# Fitting a nanobody to SKP1-like protein 7

SKP1-like protein 7 from Arabidopsis thaliana belongs to a family of adaptors in SCF ubiquitin ligases. The site considered here is mostly helical, with aromatic and polar side chains, and is bordered by loops and the chain's C-terminal tail.

Target sequence: MSTKKIMLKSSDGKMFEIEEETARQCQTIAHMIEAECTDNVIPVSNVTSEILEMVIEYCNKHHVDAANPCSDEDLKKWDKEFMEKDQYTIFHLMNAAYDLHIKSLLALAYQTVADMVNDNKWAFE

Starting nanobody: EVQLVESGGGVVQPGGSLRLSCAASGFTFSNYILYWYRQAAGIERELIASILNKELTHYVDSVKGRFTISRDNSENTMYLQMNSLRAEDTGLYYCAAYDPRRGGYFDEDDFDYWGQGTLVTVSS

A model of the two together, with the target as the first chain:
């Protein structure tokens, strides 16, 4: 049985398809679906296509599938590998998570910044 | 011992410009993520801009393209250049600093330092 899809439009105009149920992990997007009854196109005006693709990847991984649950250890390992990104990308992921109200990604991003600073991999210059 | 002090607020006509400053004393900005917030009457304080360094900044949609956040670590000062001001920009503007080495959850209550605010009034 197919599930309902919605389209997300990045700030630079690219379109991304995502399952509606997965998208509802984002409080901001859930409110837009309920309030606007749009043409299934939801603009994410403050997030570039590069960053939005990563946000979608995160949301897809963290969407619980009853048929194939991940262990907490496996998910933590995935998160660690997912956050192996440069400073530019981590900062923009953090801001995207804030704008979209994705609390788990926001917490992960802040912890990643702390780890990078403690490992001398973060520039404040 | 430690303070953030905002300045540069005032009364301005719609379409006008203001430059806000936030100066730190008792600590240095160099290892901090810096923020501007504003609070209009009857509304909760809202984040409007953040800066990690000159190339890594973020703005909410309502100010994007009109406001520019910057920092000068040698002067221990952060700035907000506000152009094309509108009546809805009226409010009390605060600066804040967060030491990311603390790690963990983003929350306004977890910011290391807050300023006292500077008032911006946009009216004809």
């Amino acid at each position: 049985m197919s599930t309902k899809k919605i389209m997300l439009k990045s700030s630079d105009g690219k379109m991304f398809e995502i399952e509606e149920e997965t998208a509802r992990q984002c409080q901001t997007i859930a409110h837009m679906i309920e309030a606007e009854c749009t043409d299934n196109v939801i603009p994410v005006s403050n997030v570039t296509s590069e960053i939005l693709e990563m946000v979608i990847e995160y949301c897809n991984k963290h969407h619980v599938d009853a048929a194939n649950p991940c262990s907490d250890e496996d998910l933590k390992k995935w998160d660690k590998e997912f956050m192996e990104k440069d400073q530019y990308t981590i900062f923009h992921l953090m801001n995207a998570a804030y704008d979209l109200h994705i609390k788990s990604l926001l917490a992960l991003a802040y912890q990643t910044v702390a780890d990078m600073v403690n490992d001398n991999k973060w520039a404040f210059e | 011992e430690v303070q953030l002090v905002e300045s540069g607020g005032g009364v301005v006509q719609p379409g006008g410009s203001l430059r806000l400053s936030c100066a730190a004393s008792g600590f240095t900005f160099s290892n901090y993520i810096l923020y501007w917030y504003r609070q209009a009457a009857g509304i909760e304080r809202e984040l409007i801009a953040s800066i990690l360094n000159k190339e890594l900044t973020h703005y909410v949609d309502s100010v994007k393209g009109r406001f520019t956040i910057s920092r000068d670590n040698s002067e221990n000062t952060m700035y907000l250049q506000m152009n094309s001001l509108r009546a809805e920009d009226t409010g009390l503007y605060y600066c804040a600093a967060y030491d990311p080495r603390r790690g963990g959850y983003f929350d306004e209550d977890d910011f290391d330092y807050w300023g006292q605010g500077t008032l911006v009034t946009v009216s004809s």

Numbering runs sequentially along each chain, not by an antibody scheme. Each candidate makes substitutions in the nanobody's binding loops (CDRs) and is compared with the reference, the best design so far. All structures, and all verdicts on whether binding improves, weakens or holds, are computed rather than measured.

## The target's tail and the surface around Phe91

The first candidate changes Asn31 to Val, Ile33 to Ala, Asn53 to Trp and Pro100 to Leu, and is predicted to bind slightly worse. Trp53 reaches target Tyr88, while Val31 and Leu100 only repeat their predecessors' contacts. Binder Leu52 loses target Trp122, which may offset the gain.

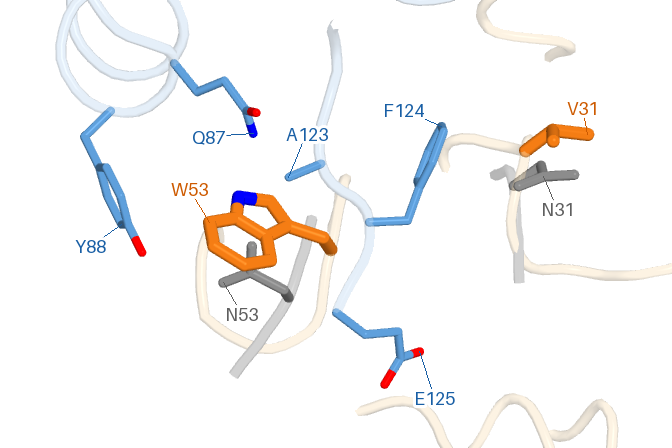
Asn53 to Trp and Asn31 to Val, with old side chains gray, new ones orange, and target residues including Tyr88, Phe124 and Glu125 blue. The close-ups each come from a single predicted structure, whose polar contacts are dashed; the discussion ignores those that don't recur across predictions.

Combining Tyr32 to Glu, Ser50 to Met, His58 to Tyr and Arg101 to Val gives a poorer predicted binder. In the reference, His58 hydrogen-bonds to target Asn46 and Asp99, and Arg101 rests on target Val117. The candidate cannot be placed reliably, so its contacts are unknown.

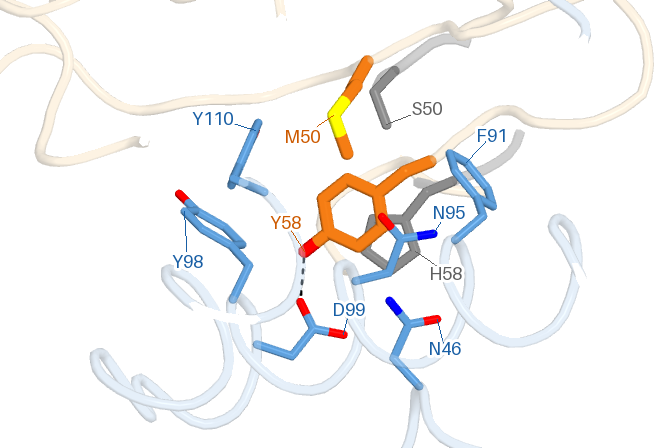
His58 to Tyr and Ser50 to Met, with target Asn46, Phe91, Asn95 and Asp99.

His58 to Tyr alone is predicted to stabilize the complex and becomes the reference. Tyrosine gives up both histidine hydrogen bonds but stays against target Phe91 and Asn95, while the binder's framework Tyr37 gains packing and a hydrogen bond with target Tyr98. The larger ring may seat this face more favorably. The previous loss therefore probably involved the accompanying substitutions.

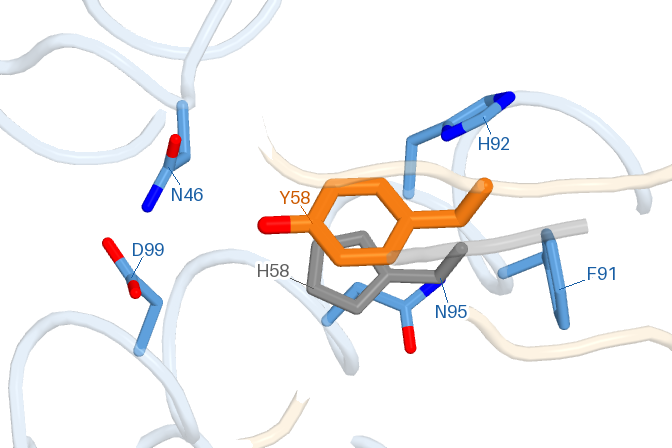
His58 to Tyr, with target Asn46, Phe91, His92, Asn95 and Asp99.

With Ile33 to Met, Ser50 to Val, Pro100 to Met and Arg101 to Trp, the nanobody is predicted to bind far worse. No dependable arrangement emerges. Valine lacks the hydroxyl that lets Ser50 hydrogen-bond to target Asn95, but any of the four could be responsible.

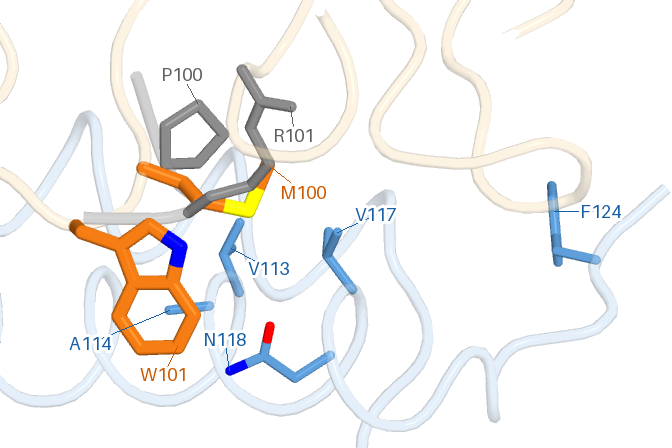
Pro100 to Met and Arg101 to Trp, with target Val113, Val117 and Phe124.

Leu52 to Thr leaves predicted binding about the same and is not kept. Threonine retains target Phe91 and Trp122 but lets go of Gln87, which binder Lys54 picks up. Neighbors seem able to compensate for a smaller side chain.

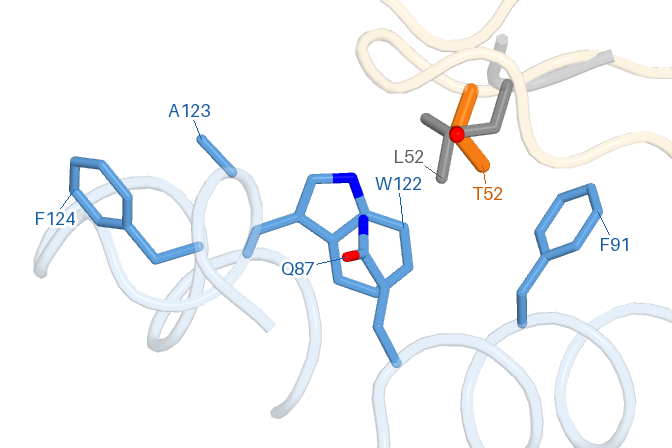
Leu52 to Thr, with target Gln87, Phe91 and Trp122.

## CDR3 and the edges of the site

Ser50 to Leu, Pro100 to Met, Gly104 to Ile and Phe106 to Met are together predicted to destabilize the complex. The nanobody shifts, and Met100 extends to target Val117 and Trp122. However, positions 50 and 104 lose their hydrogen bonds to target Asn95 and Gln111, and Met106 does not replace phenylalanine's packing against target Tyr110.

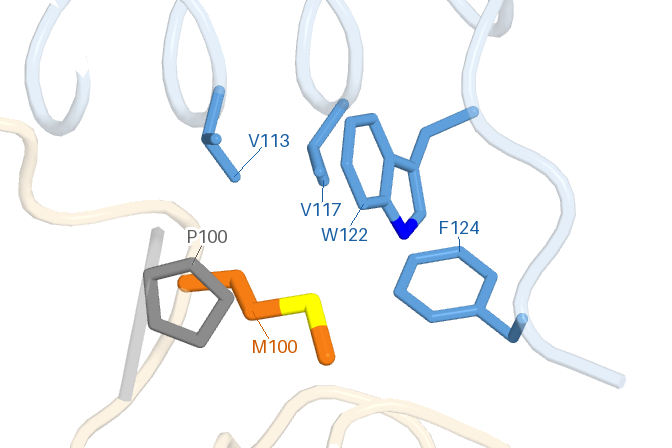
Pro100 to Met, with target Val113, Val117, Trp122 and Phe124.

Gly104 to Pro, by itself, is inferior by the score. Proline meets target Ala107, but the backbone hydrogen bond to target Gln111 disappears and binder Phe106 leaves target Tyr110. The loop may need glycine's small size and backbone freedom to lie along this helix.

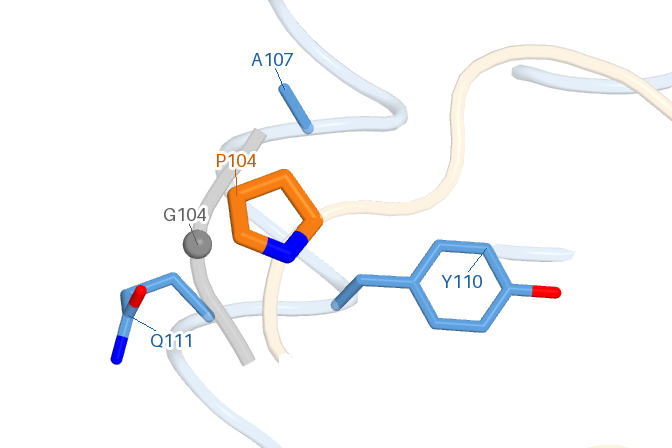
Gly104 to Pro, with target Ala107, Tyr110 and Gln111.

Changing Asn31 to Leu, Asn53 to Arg, Arg101 to Met and Asp109 to Tyr yields a far poorer predicted binder. Asn53 lies against target Glu125 in the reference, so arginine might seem a natural charge partner. The new model is too uncertain to show such a pairing or explain the drop.

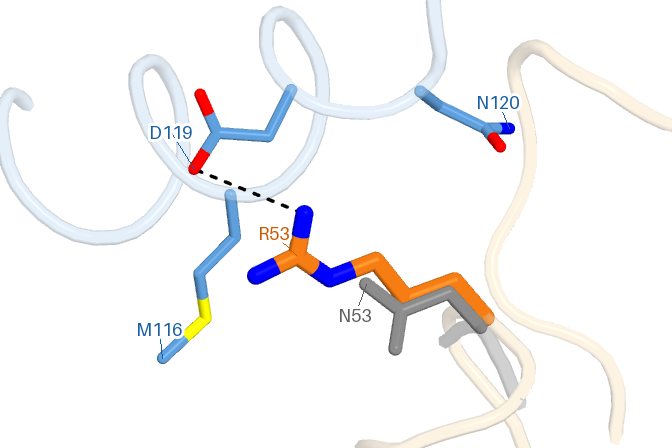
Asn53 to Arg, with the old binder overlaid on the new pose, and target Met116, Asp119 and Asn120.

A candidate carrying Asn31 to Trp, Ser50 to Val, Leu56 to Tyr and Glu108 to Tyr is predicted to bind worse. Where Glu108 had no consistent partner, Tyr108 lies against target Tyr98, His101, Lys103 and Leu106 and hydrogen-bonds to the nearby backbone. Losses may outweigh this: position 50 gives up its bond to target Asn95, and binder Pro100 leaves target Val113.

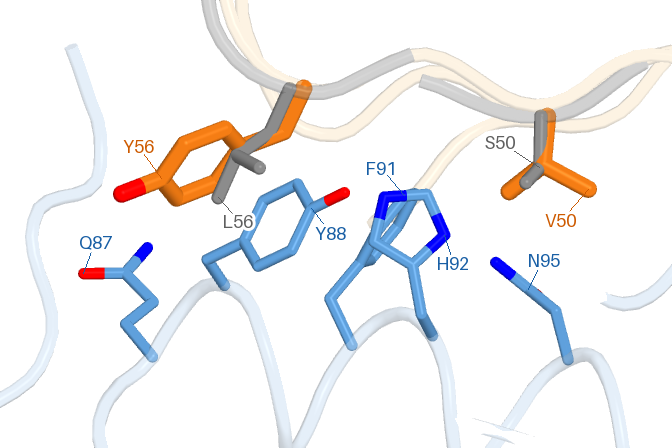
Leu56 to Tyr and Ser50 to Val, with target Gln87, Tyr88, Phe91 and Asn95.

Ser30 to Met, Ile33 to Val, Ile51 to Leu and Gly104 to Tyr are predicted to destabilize the complex severely. Met30 reaches target Glu125, but the shorter Val33 only grazes target Met94, and Tyr104 loses the backbone bond to target Gln111. This fits a preference for glycine at 104 without isolating it.

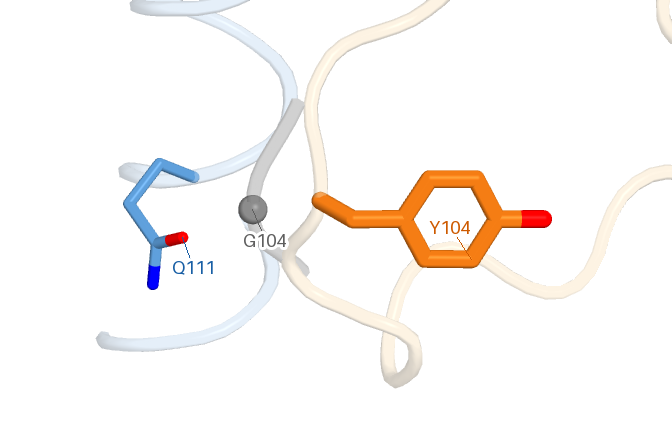
Gly104 to Tyr, with target Gln111.

## CDR2 beside target Tyr88

The single substitution Leu56 to Lys makes a poorer predicted binder. Leucine spans target Gln87, Tyr88 and Phe91, whereas lysine keeps only the first two. A flexible, charged side chain probably covers this aromatic patch less well than a branched hydrocarbon.

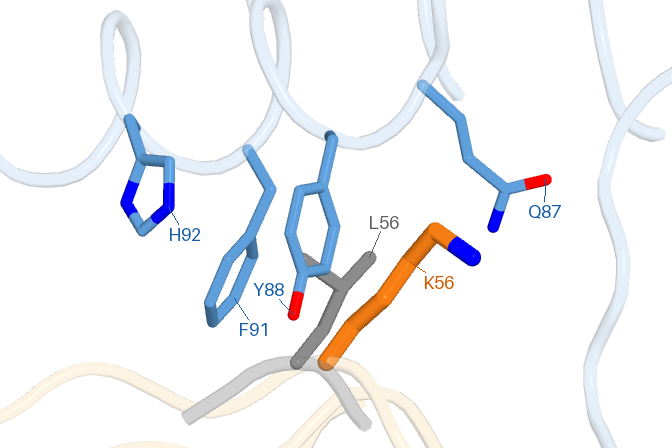
Leu56 to Lys, with target Gln87, Tyr88 and Phe91.

Together, Asn31 to Val, Leu56 to Val, Thr57 to Ala and Gly103 to His are inferior by the score. His103 adds a hydrogen bond to target Gln111, but Val56 falls short of target Gln87, and binder Tyr37 loses its bond to target Tyr98. The individual effects cannot be separated.

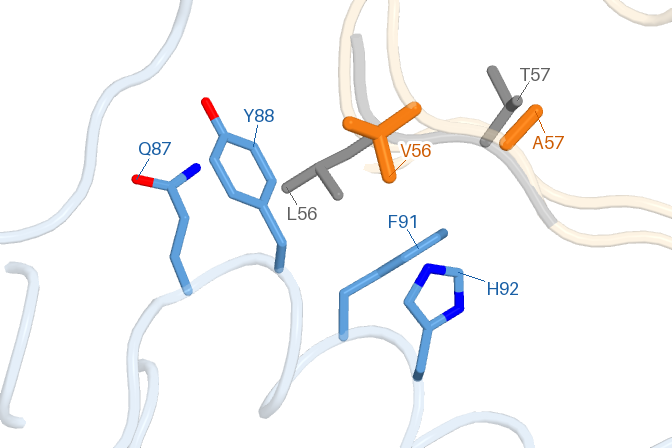
Leu56 to Val and Thr57 to Ala, with target Gln87, Tyr88, Phe91 and His92.

## Around target Tyr110 and Trp122

Changing the binder's Tyr98 to Leu is predicted to stabilize the complex, and it joins Tyr58 in the reference. Both side chains lie against target Tyr110, but with leucine the backbone of binder Asp99 also hydrogen-bonds to that residue. Binder Asn53 and Tyr58 gain target Phe124 and His92, respectively. Less bulk may let the surfaces settle together.

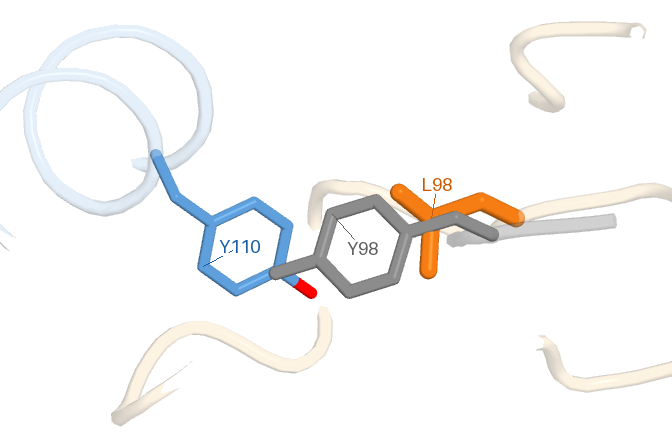
Binder Tyr98 to Leu, with target Tyr110.

Asn31 to Arg, Leu52 to Phe, Tyr105 to Pro and Phe111 to Leu give a slightly better predicted binder, and all four are carried forward. Arg31 rests on target Phe124, which asparagine only brushed, and Phe52 adds target Val117 to its neighbors Phe91, Trp122 and Phe124. A ring plausibly suits this hydrophobic cluster, though no substitution can take sole credit. Pro105 loses target Lys103, and neither it nor Leu111 holds a lasting contact.

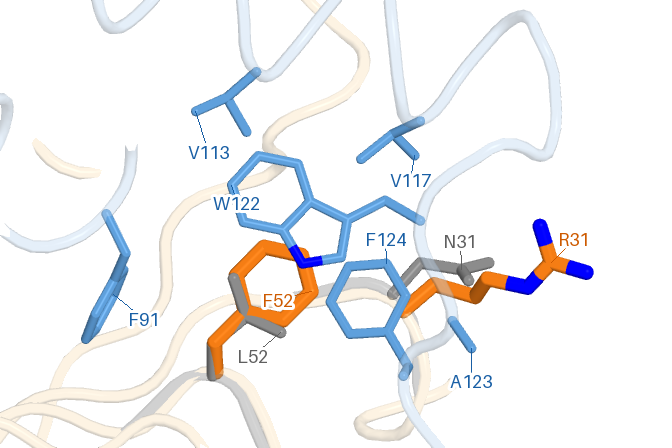
Leu52 to Phe and Asn31 to Arg, with target Phe91, Val117, Trp122 and Phe124.

## Across CDR2 and CDR3

A candidate with Arg31 to Ile, Tyr58 to Gln, Gly103 to Glu and Glu108 to Ser is predicted to bind far worse. It removes the ring lying on target Phe91, His92 and Asn95, along with a glutamate that now hydrogen-bonds to target His101. Either could matter, but there is no trustworthy model of the new complex.

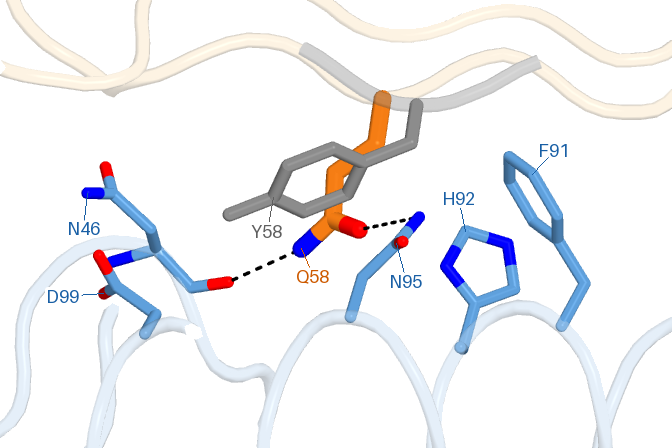
Tyr58 to Gln, with target Phe91, His92 and Asn95.

Glu55 to Asp is about level by the score, so the reference stands. Neither acid steadily engages the target. Other contacts rearrange: the backbone bond from binder Gly104 to target Gln111 goes, while one from binder Gly103 to target Tyr110 appears. The Gln111 bond alone is thus unlikely to explain the preference for Gly104.

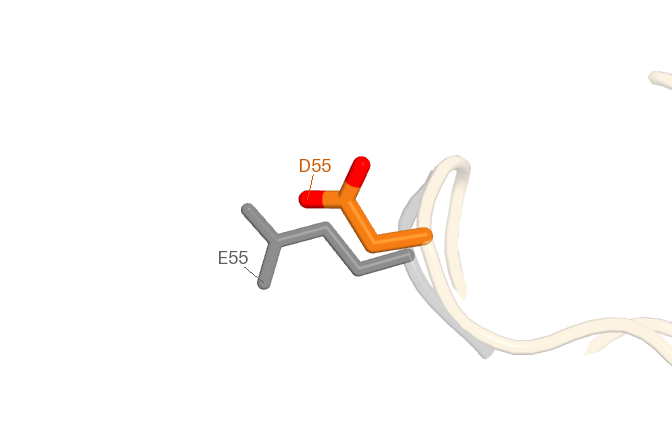
Glu55 to Asp, with no target residue near enough to draw.

Ser30 to Thr, Arg102 to Val, Gly103 to Trp and Gly104 to Leu produce a far poorer predicted binder. Trp103 covers target Ala107, Tyr110 and Gln111, but binder positions 99, 101 and 104 lose their backbone bonds to target Tyr110, Asn118 and Gln111. Bulk in place of the glycines probably distorts the loop.

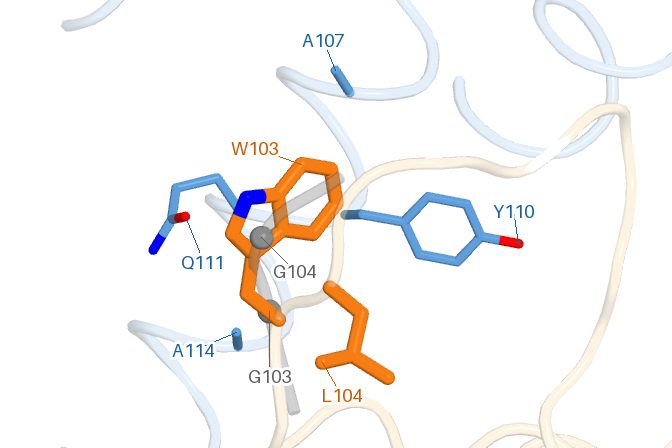
Gly103 to Trp and Gly104 to Leu, with target Ala107, Tyr110, Gln111 and Ala114.

## The whole interface

The best design combines His58 to Tyr and Tyr98 to Leu with the group Asn31 to Arg, Leu52 to Phe, Tyr105 to Pro and Phe111 to Leu. It is predicted to bind far better than the start, with a confidently modelled interface.

Final nanobody: EVQLVESGGGVVQPGGSLRLSCAASGFTFSRYILYWYRQAAGIERELIASIFNKELTYYVDSVKGRFTISRDNSENTMYLQMNSLRAEDTGLYYCAALDPRRGGPFDEDDLDYWGQGTLVTVSS

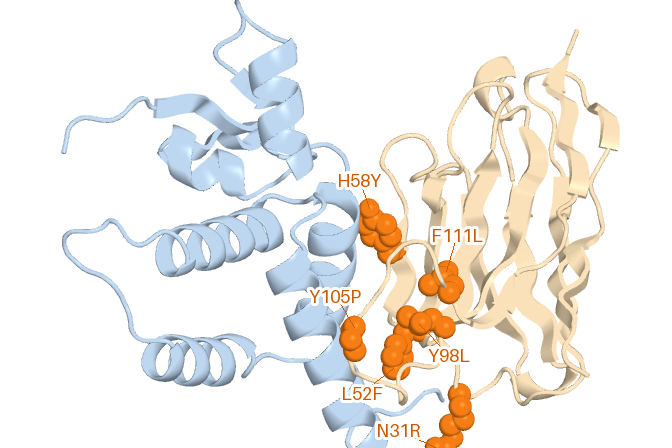
The final complex, with the target pale blue, the binder pale orange and side chains that differ from the start as orange spheres.

The predictions favor hydrophobic and aromatic side chains around target Phe91: tyrosine at binder position 58, leucine at 56 and, less certainly, phenylalanine at 52, where threonine does about as well as leucine. Against target Tyr110, they favor leucine over tyrosine at binder position 98. The binder's Tyr37, Leu47, Phe106 and Glu108 surround target Tyr98, while its Arg31, Asn53 and Pro100 meet target Phe124.

The predictions also favor keeping Gly104, in a CDR3 whose backbone can hydrogen-bond along the target helix. They argue against proline or bulk at 104, lysine at 56 and, on evidence from combined substitutions only, replacing Ser50 or Arg101 with hydrophobic residues. Large side chains that add local contacts tend to bring no predicted benefit when existing packing and hydrogen bonds are lost along the way.